# Design review: a nanobody against a bacterial restriction enzyme domain protein

An arginine on one of the target's strands stood out at this site: the starting nanobody met it with an aspartate, a tryptophan and a tyrosine. The target was a bacterial Type I restriction enzyme R protein N-terminal domain-containing protein. All structures and mutation effects described here were computed, not measured.

Target sequence: MNNDINPPETISDFITGRPLPNEGAEANRQAVERYLVGEKAFQPADIDVNYPIAVMLGTEIYRSRIDLIVHVSGRIVMAIKCAAGSLESRQREIVAGARLLTSYQVPLSVVSDGRTAVVYDTVSGKKIGTGMDAIPGRKAAVQLARNTEFVPYPADRHERESIIFKSYDAMNVNITRKEAG

Starting nanobody: EVQLVESGGGLVQPGGSLRLSCAASGFNFDASQMSWVRQAPGKGLEWVAVIIGAGNPTDYVDSVKGRFTISRDNAKKSLYLQMNSLRAEDTAVYYCARVRGWDPYSDTYEFDVRGQGTLVTVSS

Backbone model:
């Protein structure tokens, strides 16, 4: 009989080798990980899995994770939501996450299920490409890191963007959204 | 090579203050979420405070809220912990750590880099 002390079955993460819960869009994240390394020439060391994010909502902190971030030349250049179902419905979530993740706006926001992708310019929030091929390869990402002026998201908009992030992120992690997370 | 070097620990009386510093090198400190963690004698590691690359938000374990303040100076690649109103139970080795992940099932942080630590002793 299953109860709350029996964790979900685990699988091995392609990038980290760590056991992870077999939940939600996990298979899609593995497909995206394999694609980035196998087809786009990224190294495993360029990719962080389940990267932590925190945002403020009034006086409360909301903690979560971004499925994948890609960093080259000392800069995070892409934040990726690995999703099932409608990819474009995740636009607001990943753009908000990429704006708030760190001390600067991460230039590319990506949603992918491993079969296709939508790529957004984080600063403007506008779609700039569709399909897995719209995801830049490592050489293009290095040039992006060198050519981008990395600027912070405006402080006077942080609370609104944080509310957007939480609202969409909370819908994606129903079994892990409880008081612990 | 990634390095974190803590300093500022020492012996202090209850009610006193200390300021811990951590010098970071070898990685993009500005983008990194950072933490102070501590290990009291005979106990496991406890995260004390966390701060994102932008410097805000911050968060604290309940036992130090209102007494401790985490801050960072990205230009100097430095992390700080201002500790006020110190109590005997704050006695521990304090470590500067880079956050690599967060597990929502266990509600624990993962750290991939930690310094050597600096000892804080609060005693009469």
């Amino acid at each position: 009989m299953n109860n709350d002390i029996n964790p979900p079955e685990t699988i091995s993460d392609f990038i980290t080798g760590r056991p992870l819960p077999n939940e939600g869009a996990e298979a899609n994240r593995q497909a995206v990980e394999r694609y980035l390394v196998g087809e786009k020439a990224f190294q495993p060391a360029d990719i962080d899995v389940n990267y932590p994010i925190a945002v403020m909502l009034g006086t409360e902190i909301y903690r979560s994770r971004i499925d994948l971030i890609v960093h080259v030349s000392g800069r995070i250049v892409m934040a990726i939501k690995c999703a099932a179902g409608s990819l474009e419905s995740r636009q607001r979530e990943i753009v908000a996450g990429a704006r708030l993740l760190t001390s600067y706006q991460v230039p590319l926001s990506v949603v992918s299920d491993g079969r296709t992708a939508v790529v957004y310019d984080t600063v403007s929030g506008k779609k700039i490409g569709t399909g897995m091929d719209a995801i830049p390869g490592r050489k293009a990402a290095v040039q992006l890191a060198r050519n981008t002026e990395f600027v912070p998201y405006p402080a006077d908009r942080h609370e609104r963007e944080s509310i957007i992030f939480k609202s969409y992120d909370a819908m994606n992690v129903n079994i892990t959204r409880k008081e612990a997370g | 090579e990634v390095q974190l070097v803590e300093s500022g620990g020492g012996l202090v009386q209850p009610g006193g203050s200390l300021r811990l510093s951590c010098a970071a090198s070898g990685f993009n400190f500005d983008a990194s979420q950072m933490s102070w963690v501590r290990q009291a004698p005979g106990k496991g590691l406890e995260w004390v405070a966390v701060i994102i690359g932008a410097g805000n938000p911050t968060d604290y374990v309940d036992s130090v809220k209102g007494r401790f303040t985490i801050s960072r100076d990205n230009a100097k690649k430095s992390l700080y912990l201002q500790m006020n109103s110190l109590r005997a139970e704050d006695t521990a080795v304090y470590y500067c750590a880079r956050v690599r992940g967060w597990d929502p099932y266990s509600d624990t942080y993962e750290f991939d880099v930690r310094g050597q630590g600096t000892l804080v002793t609060v005693s009469s």

Numbering runs sequentially along each chain and follows no antibody scheme. Each candidate was built on the current lead, initially the starting nanobody, and compared with it.

## I52V, G53Y, G101L and Y109F

In CDR2, I52 grazed target A54 and L100, and G53 grazed target T102 and S103. In CDR3, G101 lay lightly against target N50 and P52, while Y109 hydrogen-bonded to that arginine, target R63.

This candidate's predicted binding was far weaker than the current lead's, and it was dropped. No reliable pose emerged. Large side chains may not have fitted where the glycines had been, but no single mutation could be blamed.

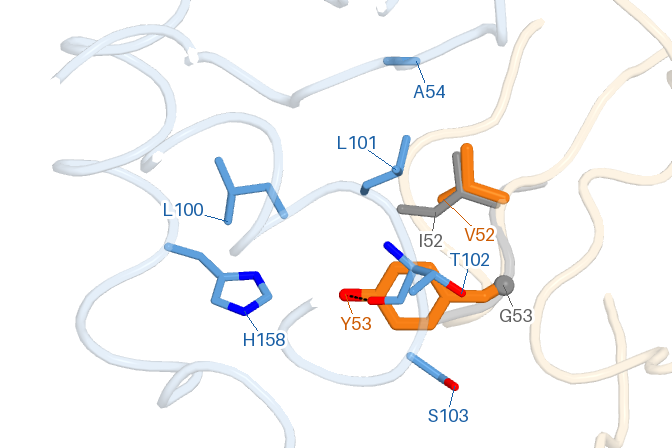
G53Y and I52V near target A54, L100, T102 and S103, with old side chains gray, new ones orange and target residues blue. These views use one predicted model apiece and draw its polar contacts as dashes; a bond that most other predictions lack is treated as absent in the text.

## D30R

D30, in CDR1, made a backbone hydrogen bond to target S103. In the D30R variant, the modelled interaction was greatly weakened, so the aspartate stayed. The complex could not be placed with confidence. Arginine can make the same backbone bond, which suggested that side-chain charge or shape also mattered.

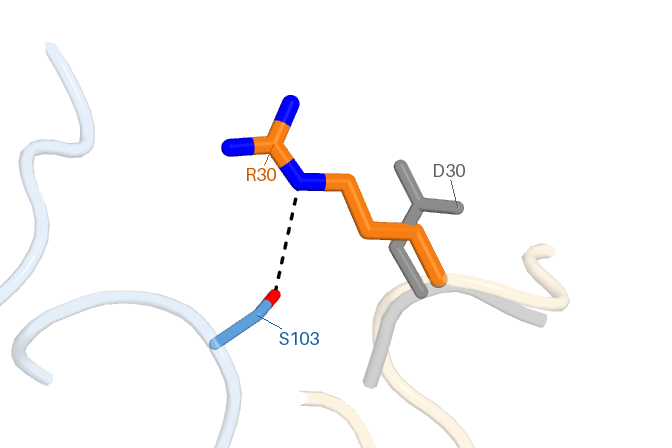
D30R beside target S103.

## P57A and T58E

CDR2 residue P57 rested on target A54, V55, M56 and I61, and its neighbour T58 just reached target I61. Introducing P57A and T58E left predicted affinity about unchanged, and neither was kept.

A57 still packed on target A54 and M56, E58 only brushed target M56 and I61, and binder N56 gained a hydrogen bond to target H158. That bond may have offset the reduced packing.

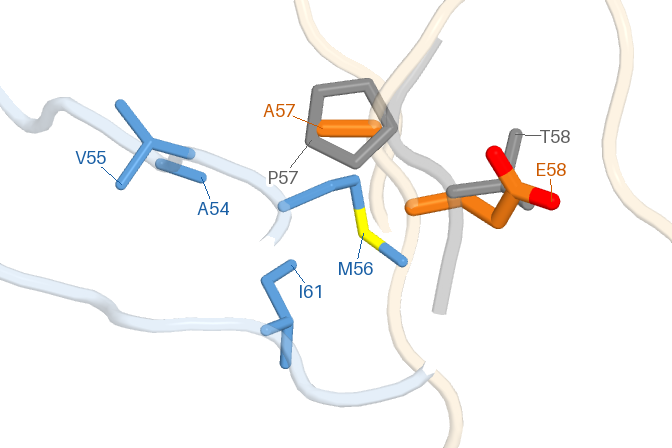
P57A and T58E with target A54, V55, M56 and I61.

## D30S and T58Y

These mutations replaced D30, with its backbone bond to target S103, and T58, at the edge of target I61. Computed binding was much weaker than that of the current lead, which stood. With no dependable structure, the loss of the carboxylate could not be separated from the added ring.

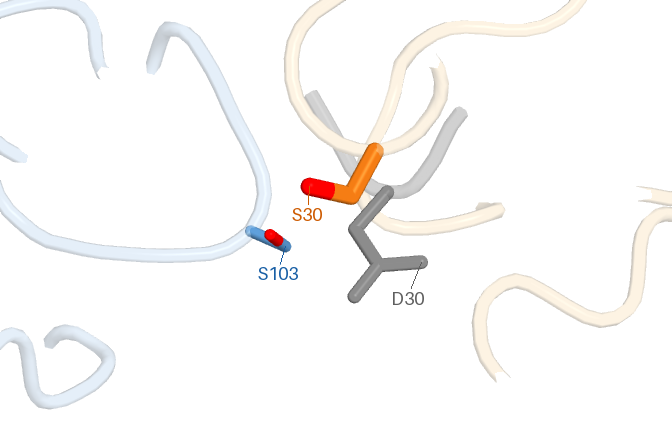
D30S beside target S103.

## N28Y

N28, in CDR1, packed on target G74 and hydrogen-bonded to its backbone. In the N28Y variant, the predicted interaction was strengthened, and this candidate became the current lead.

Tyrosine gave up the hydrogen bond but spread across target S73, G74 and R75. Nearby, binder D30 gained a salt bridge with target R75 and a further hydrogen bond to target S103. The benefit probably came from broader packing, a better-seated aspartate, or both.

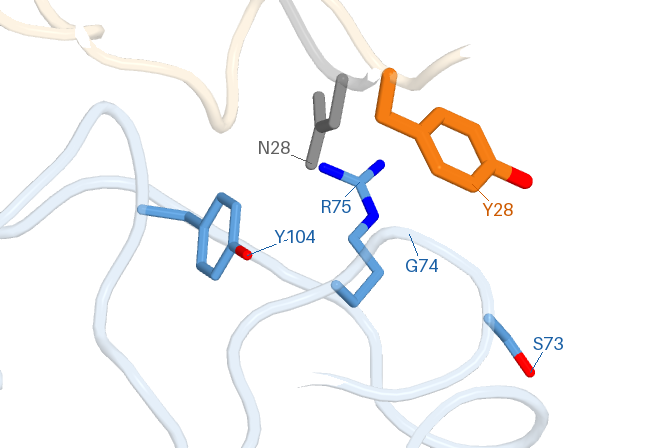
N28Y with target S73, G74, R75 and Y104.

## Y28D, W102Y, P104G and D107F

Y28 covered target S73 to R75. In CDR3, W102 shared a backbone hydrogen bond with target N50 and packed on target P52, R63 and S64. P104 leaned on target R65, and D107 formed a salt bridge with target R177. Together, the mutations decreased predicted affinity and were set aside.

D28 touched target G74 and hydrogen-bonded to target Y104, while Y102 kept the tryptophan's contacts. G104 scarcely reached target R65, F107 found no stable partner, and binder D30 lost its newly gained bonds. The missing salt bridges were a plausible cause.

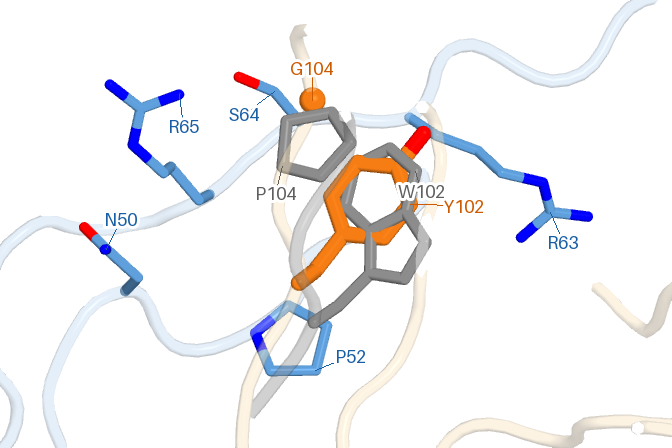
W102Y and P104G with target N50, P52, R63, S64 and R65.

## Q33L and Y109D

Q33 in CDR1 and Y109 in CDR3 both packed against target P52, and the tyrosine also hydrogen-bonded to target R63. This candidate was predicted to bind far more weakly than the current lead and was discarded. Its pose was uncertain. Aspartate would be a poor substitute for a ring against proline, though losing the glutamine amide may also have hurt.

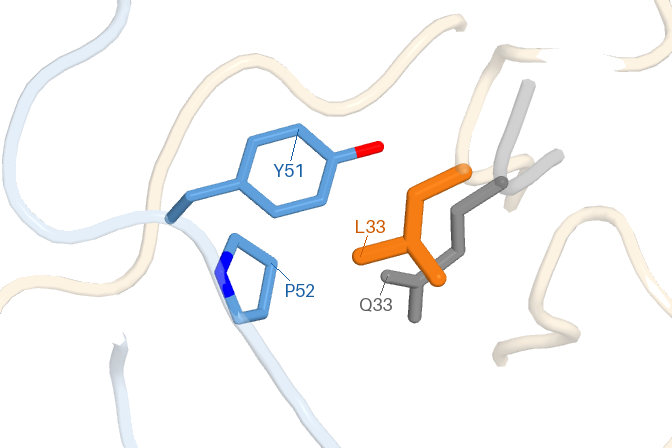
Q33L with target Y51 and P52.

## P57L, G101Y, P104R and D107W

P57 sat on target A54, V55 and M56, and G101 skimmed target N50 and P52. P104 contacted target R65, and D107 paired with target R177. With these mutations, the computed interaction was severely weakened, and the current lead remained.

No trustworthy complex was obtained. Every replacement added bulk, and R104 would have put a positive charge beside target R65, so crowding and repulsion were both possible.

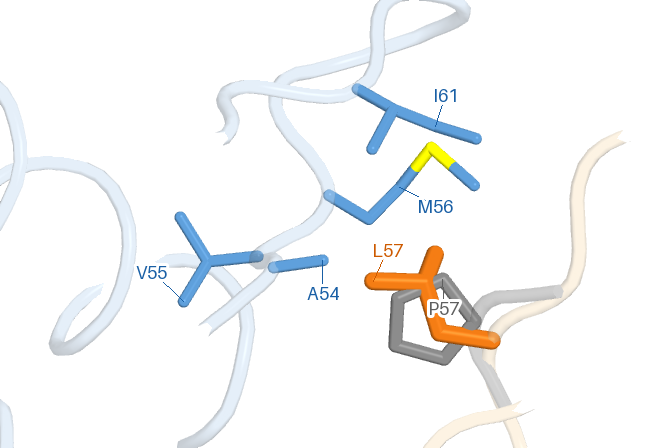
P57L with target A54, V55, M56 and I61.

## G53T, P57N, R100V and P104Q

G53 lightly touched target T102 and S103, P57 packed along target A54 to M56, and P104 met target R65. R100, in CDR3, formed a salt bridge with target D48. Introducing the mutations sharply reduced expected affinity, and none was retained.

The binding mode was unresolved. Removing a charge pair and two loop-stiffening prolines could have contributed, as could filling the space beside the glycine.

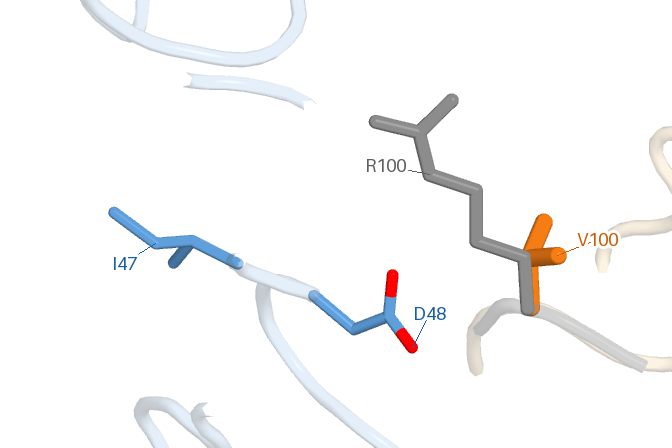
R100V with target I47 and D48.

## D30W

In the current lead, D30 formed a salt bridge with target R75 and hydrogen bonds with target T102 and S103. Predicted binding of the D30W variant was far weaker, and it was rejected.

It gave no reliable pose. Arginine and tryptophan had now each failed alone here, and serine had failed alongside another mutation. A short, acidic side chain appeared to suit this polar spot.

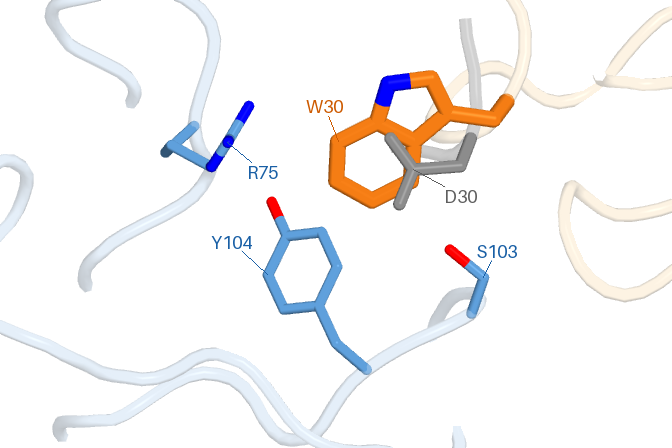
D30W with target R75, S103 and Y104.

## A31F, D107F, Y109F and E110Y

A31, in CDR1, made a backbone hydrogen bond to target T102 and packed on target Y104. In CDR3, D107 and E110 formed salt bridges with target R177 and R18, respectively, and Y109 hydrogen-bonded to target R63. In this variant, the modelled interaction was weakened, so the current lead stayed.

F31 packed on target H71 and I76, with its backbone bond now to target Y51. F107 hardly touched target R177, F109 packed on target P52 and R63, and Y110 lay on target R18 while bonding to the backbone of target V49. The new packing apparently did not repay the lost salt bridges, which included that of binder D30.

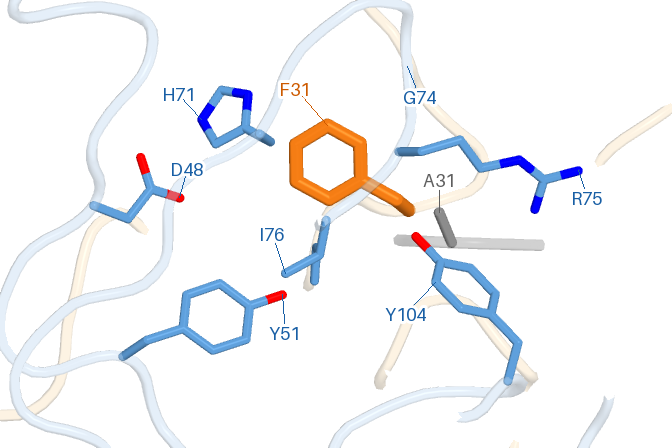
A31F with target Y51, H71, I76 and Y104 among the surrounding residues.

## G55E and P57A

G55, in CDR2, had no persistent target contact, while P57 rested on target A54, V55 and M56. Introducing G55E and P57A increased predicted affinity, and both joined N28Y in the current lead.

The pose shifted, with E55 against target M56 and H158, and A57 against target M56 and I61. Binder Q33 gained packing on target Y51 and a hydrogen bond to the backbone of target L101, although binder D30 lost its salt bridge. Since P57A had brought no gain when paired with T58E, the longer reach of E55 seemed the likelier cause.

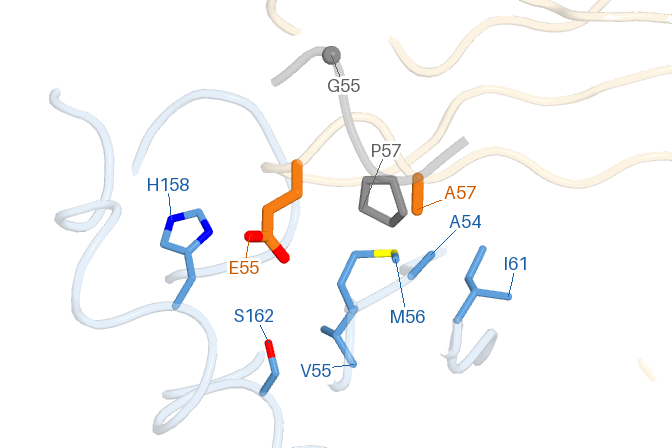
P57A and G55E with target A54, M56, I61 and H158.

## G101S and W102Y

G101 skirted target V49 to P52. W102 held its backbone bond to target N50 and packed on target R63 and S64. This candidate's computed binding was weaker than the current lead's, and it was not kept.

S101 packed on target N50, and Y102 retained the earlier contacts while adding target P52. The contacts did not explain the decline. The loop may have needed glycine's backbone freedom.

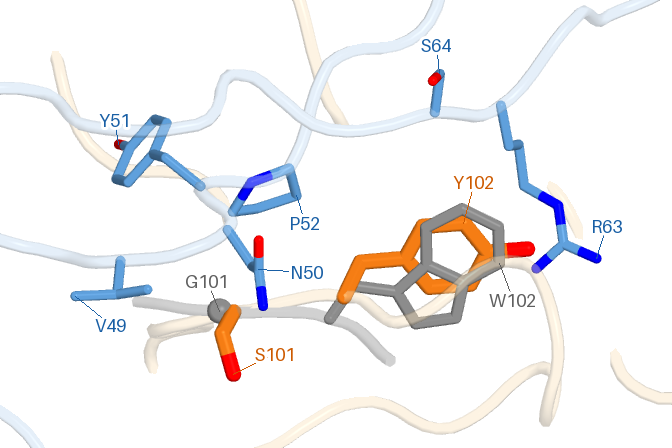
W102Y and G101S with target N50, P52, R63 and S64.

## Y28K, I52A, E55Y and D103T

Y28 lay on target G74 and R75, I52 on target P52, I53 and A54, and E55 on target M56 and H158. D103, in CDR3, formed a salt bridge with target R65. In this variant, the predicted interaction was greatly weakened, and the mutations were abandoned.

No convincing pose was found. Reduced hydrophobic packing, the removal of acidic groups and a lysine near target R75 were all possible causes.

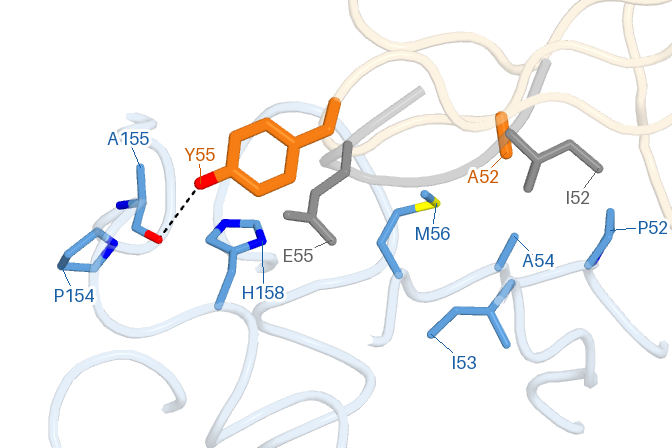
E55Y and I52A with target P52, I53, A54, M56 and H158.

## E55G

This mutation restored the original glycine in place of E55, which packed on target M56 and H158. Introducing it lowered predicted affinity by a large margin, so glutamate stayed.

G55 made no lasting contact, and the pose shifted. Binder D30 regained its salt bridge with target R75, while binder Q33 lost its hold on target Y51 and L101. This single change isolated the value of E55 and suggested that it supported the whole binding orientation.

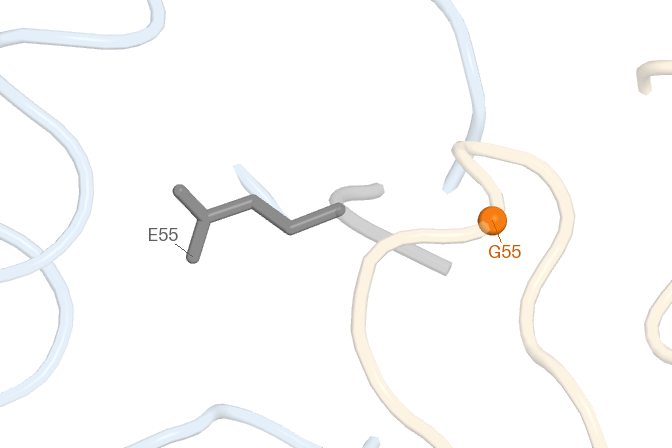
E55G, with the old binder laid onto the new pose and no target residue close enough to be drawn.

## Y28D, A31F, A54N and Y105G

Y28 contacted target G74 and R75, and A31 engaged target T102 and Y104. Binder A54, in CDR2, packed on target L100 and shared a backbone hydrogen bond with it. Y105, in CDR3, only brushed target R65. Modelled binding was far weaker than that of the current lead, which was retained.

In a shifted pose, D28 touched only target G74, F31 again met target H71 and I76, and G105 had no steady partner. N54 bonded to the backbone of target L100 and packed on target T102. Binder Q33 lost target L101, and binder E55 lost target H158. Added bulk at binder positions 31 and 54 may have displaced the loops.

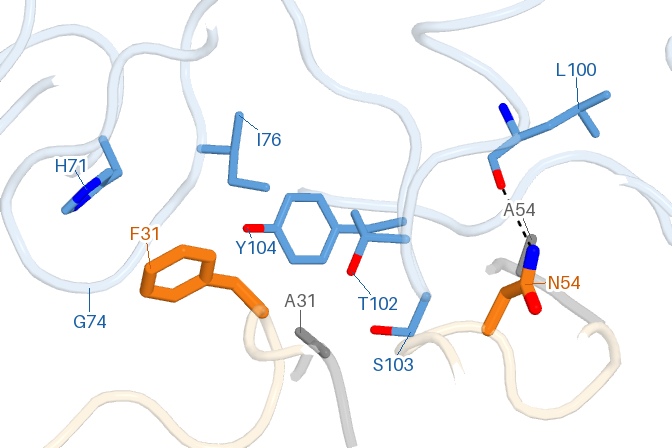
A31F and A54N with target H71, I76, L100, T102 and Y104.

## Y28P, V99I, W102Y and Y105D

Y28 packed on target G74 and R75. In CDR3, V99 touched target P52, W102 engaged target N50, R63 and S64, and Y105 grazed target R65. In this variant, the predicted interaction was strengthened, making it the current lead.

P28 kept contact with target G74 and I99 with target P52, while D105 had no stable contact. Y102 preserved the tryptophan's contacts, packed on target P52 and hydrogen-bonded to target R63, which framework W47 now also touched. The closer fit around that arginine may have helped. However, W102Y had also appeared in two weaker candidates, so it could not take the credit alone.

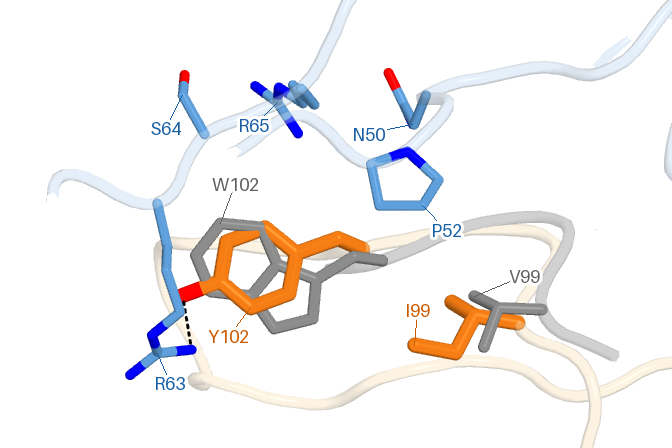
W102Y and V99I with target N50, P52, R63, S64 and R65.

## The final design: N28P, G55E, P57A, V99I, W102Y and Y105D

That last candidate was the best overall, with predicted binding far stronger than the starting nanobody's and a confidently modelled interface.

Final sequence: EVQLVESGGGLVQPGGSLRLSCAASGFPFDASQMSWVRQAPGKGLEWVAVIIGAENATDYVDSVKGRFTISRDNAKKSLYLQMNSLRAEDTAVYYCARIRGYDPDSDTYEFDVRGQGTLVTVSS

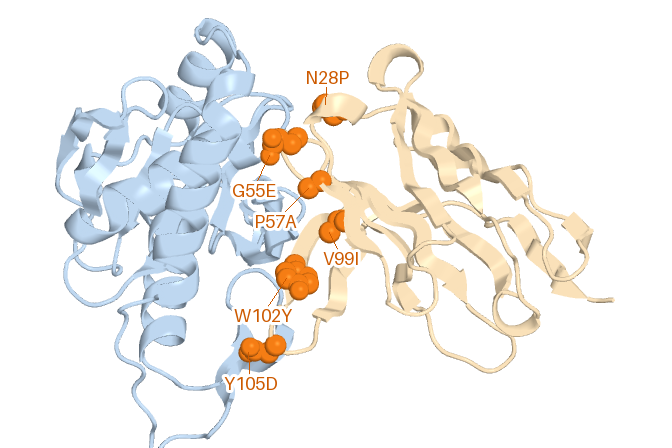
The whole final complex, with the target pale blue, the binder pale orange and side chains that differ from the start as orange spheres.

## What the predictions favored

The modelled interface centred on target P52 and R63. Binder I52, I99 and Y102 supplied hydrophobic packing on the proline, joined by Q33, which also bonded to the backbone of target L101. Binder Y102 and Y109 hydrogen-bonded to the arginine. Acidic binder residues matched the site's positive charges: D59 and D107 paired with target R63, D103 with target R65, and E110 with target R18.

Single mutations gave the clearest support for aspartate at binder position 30 and for glutamate at 55, against target M56 and H158. Position 28 accommodated tyrosine or proline against target G74.

Less directly, the predictions favored small residues at binder positions 31, 53, 54 and 57, and glycine at 101. They argued against adding bulk at those positions, replacing D30, or trading salt bridges, including that of binder R100 with target D48, for uncharged side chains.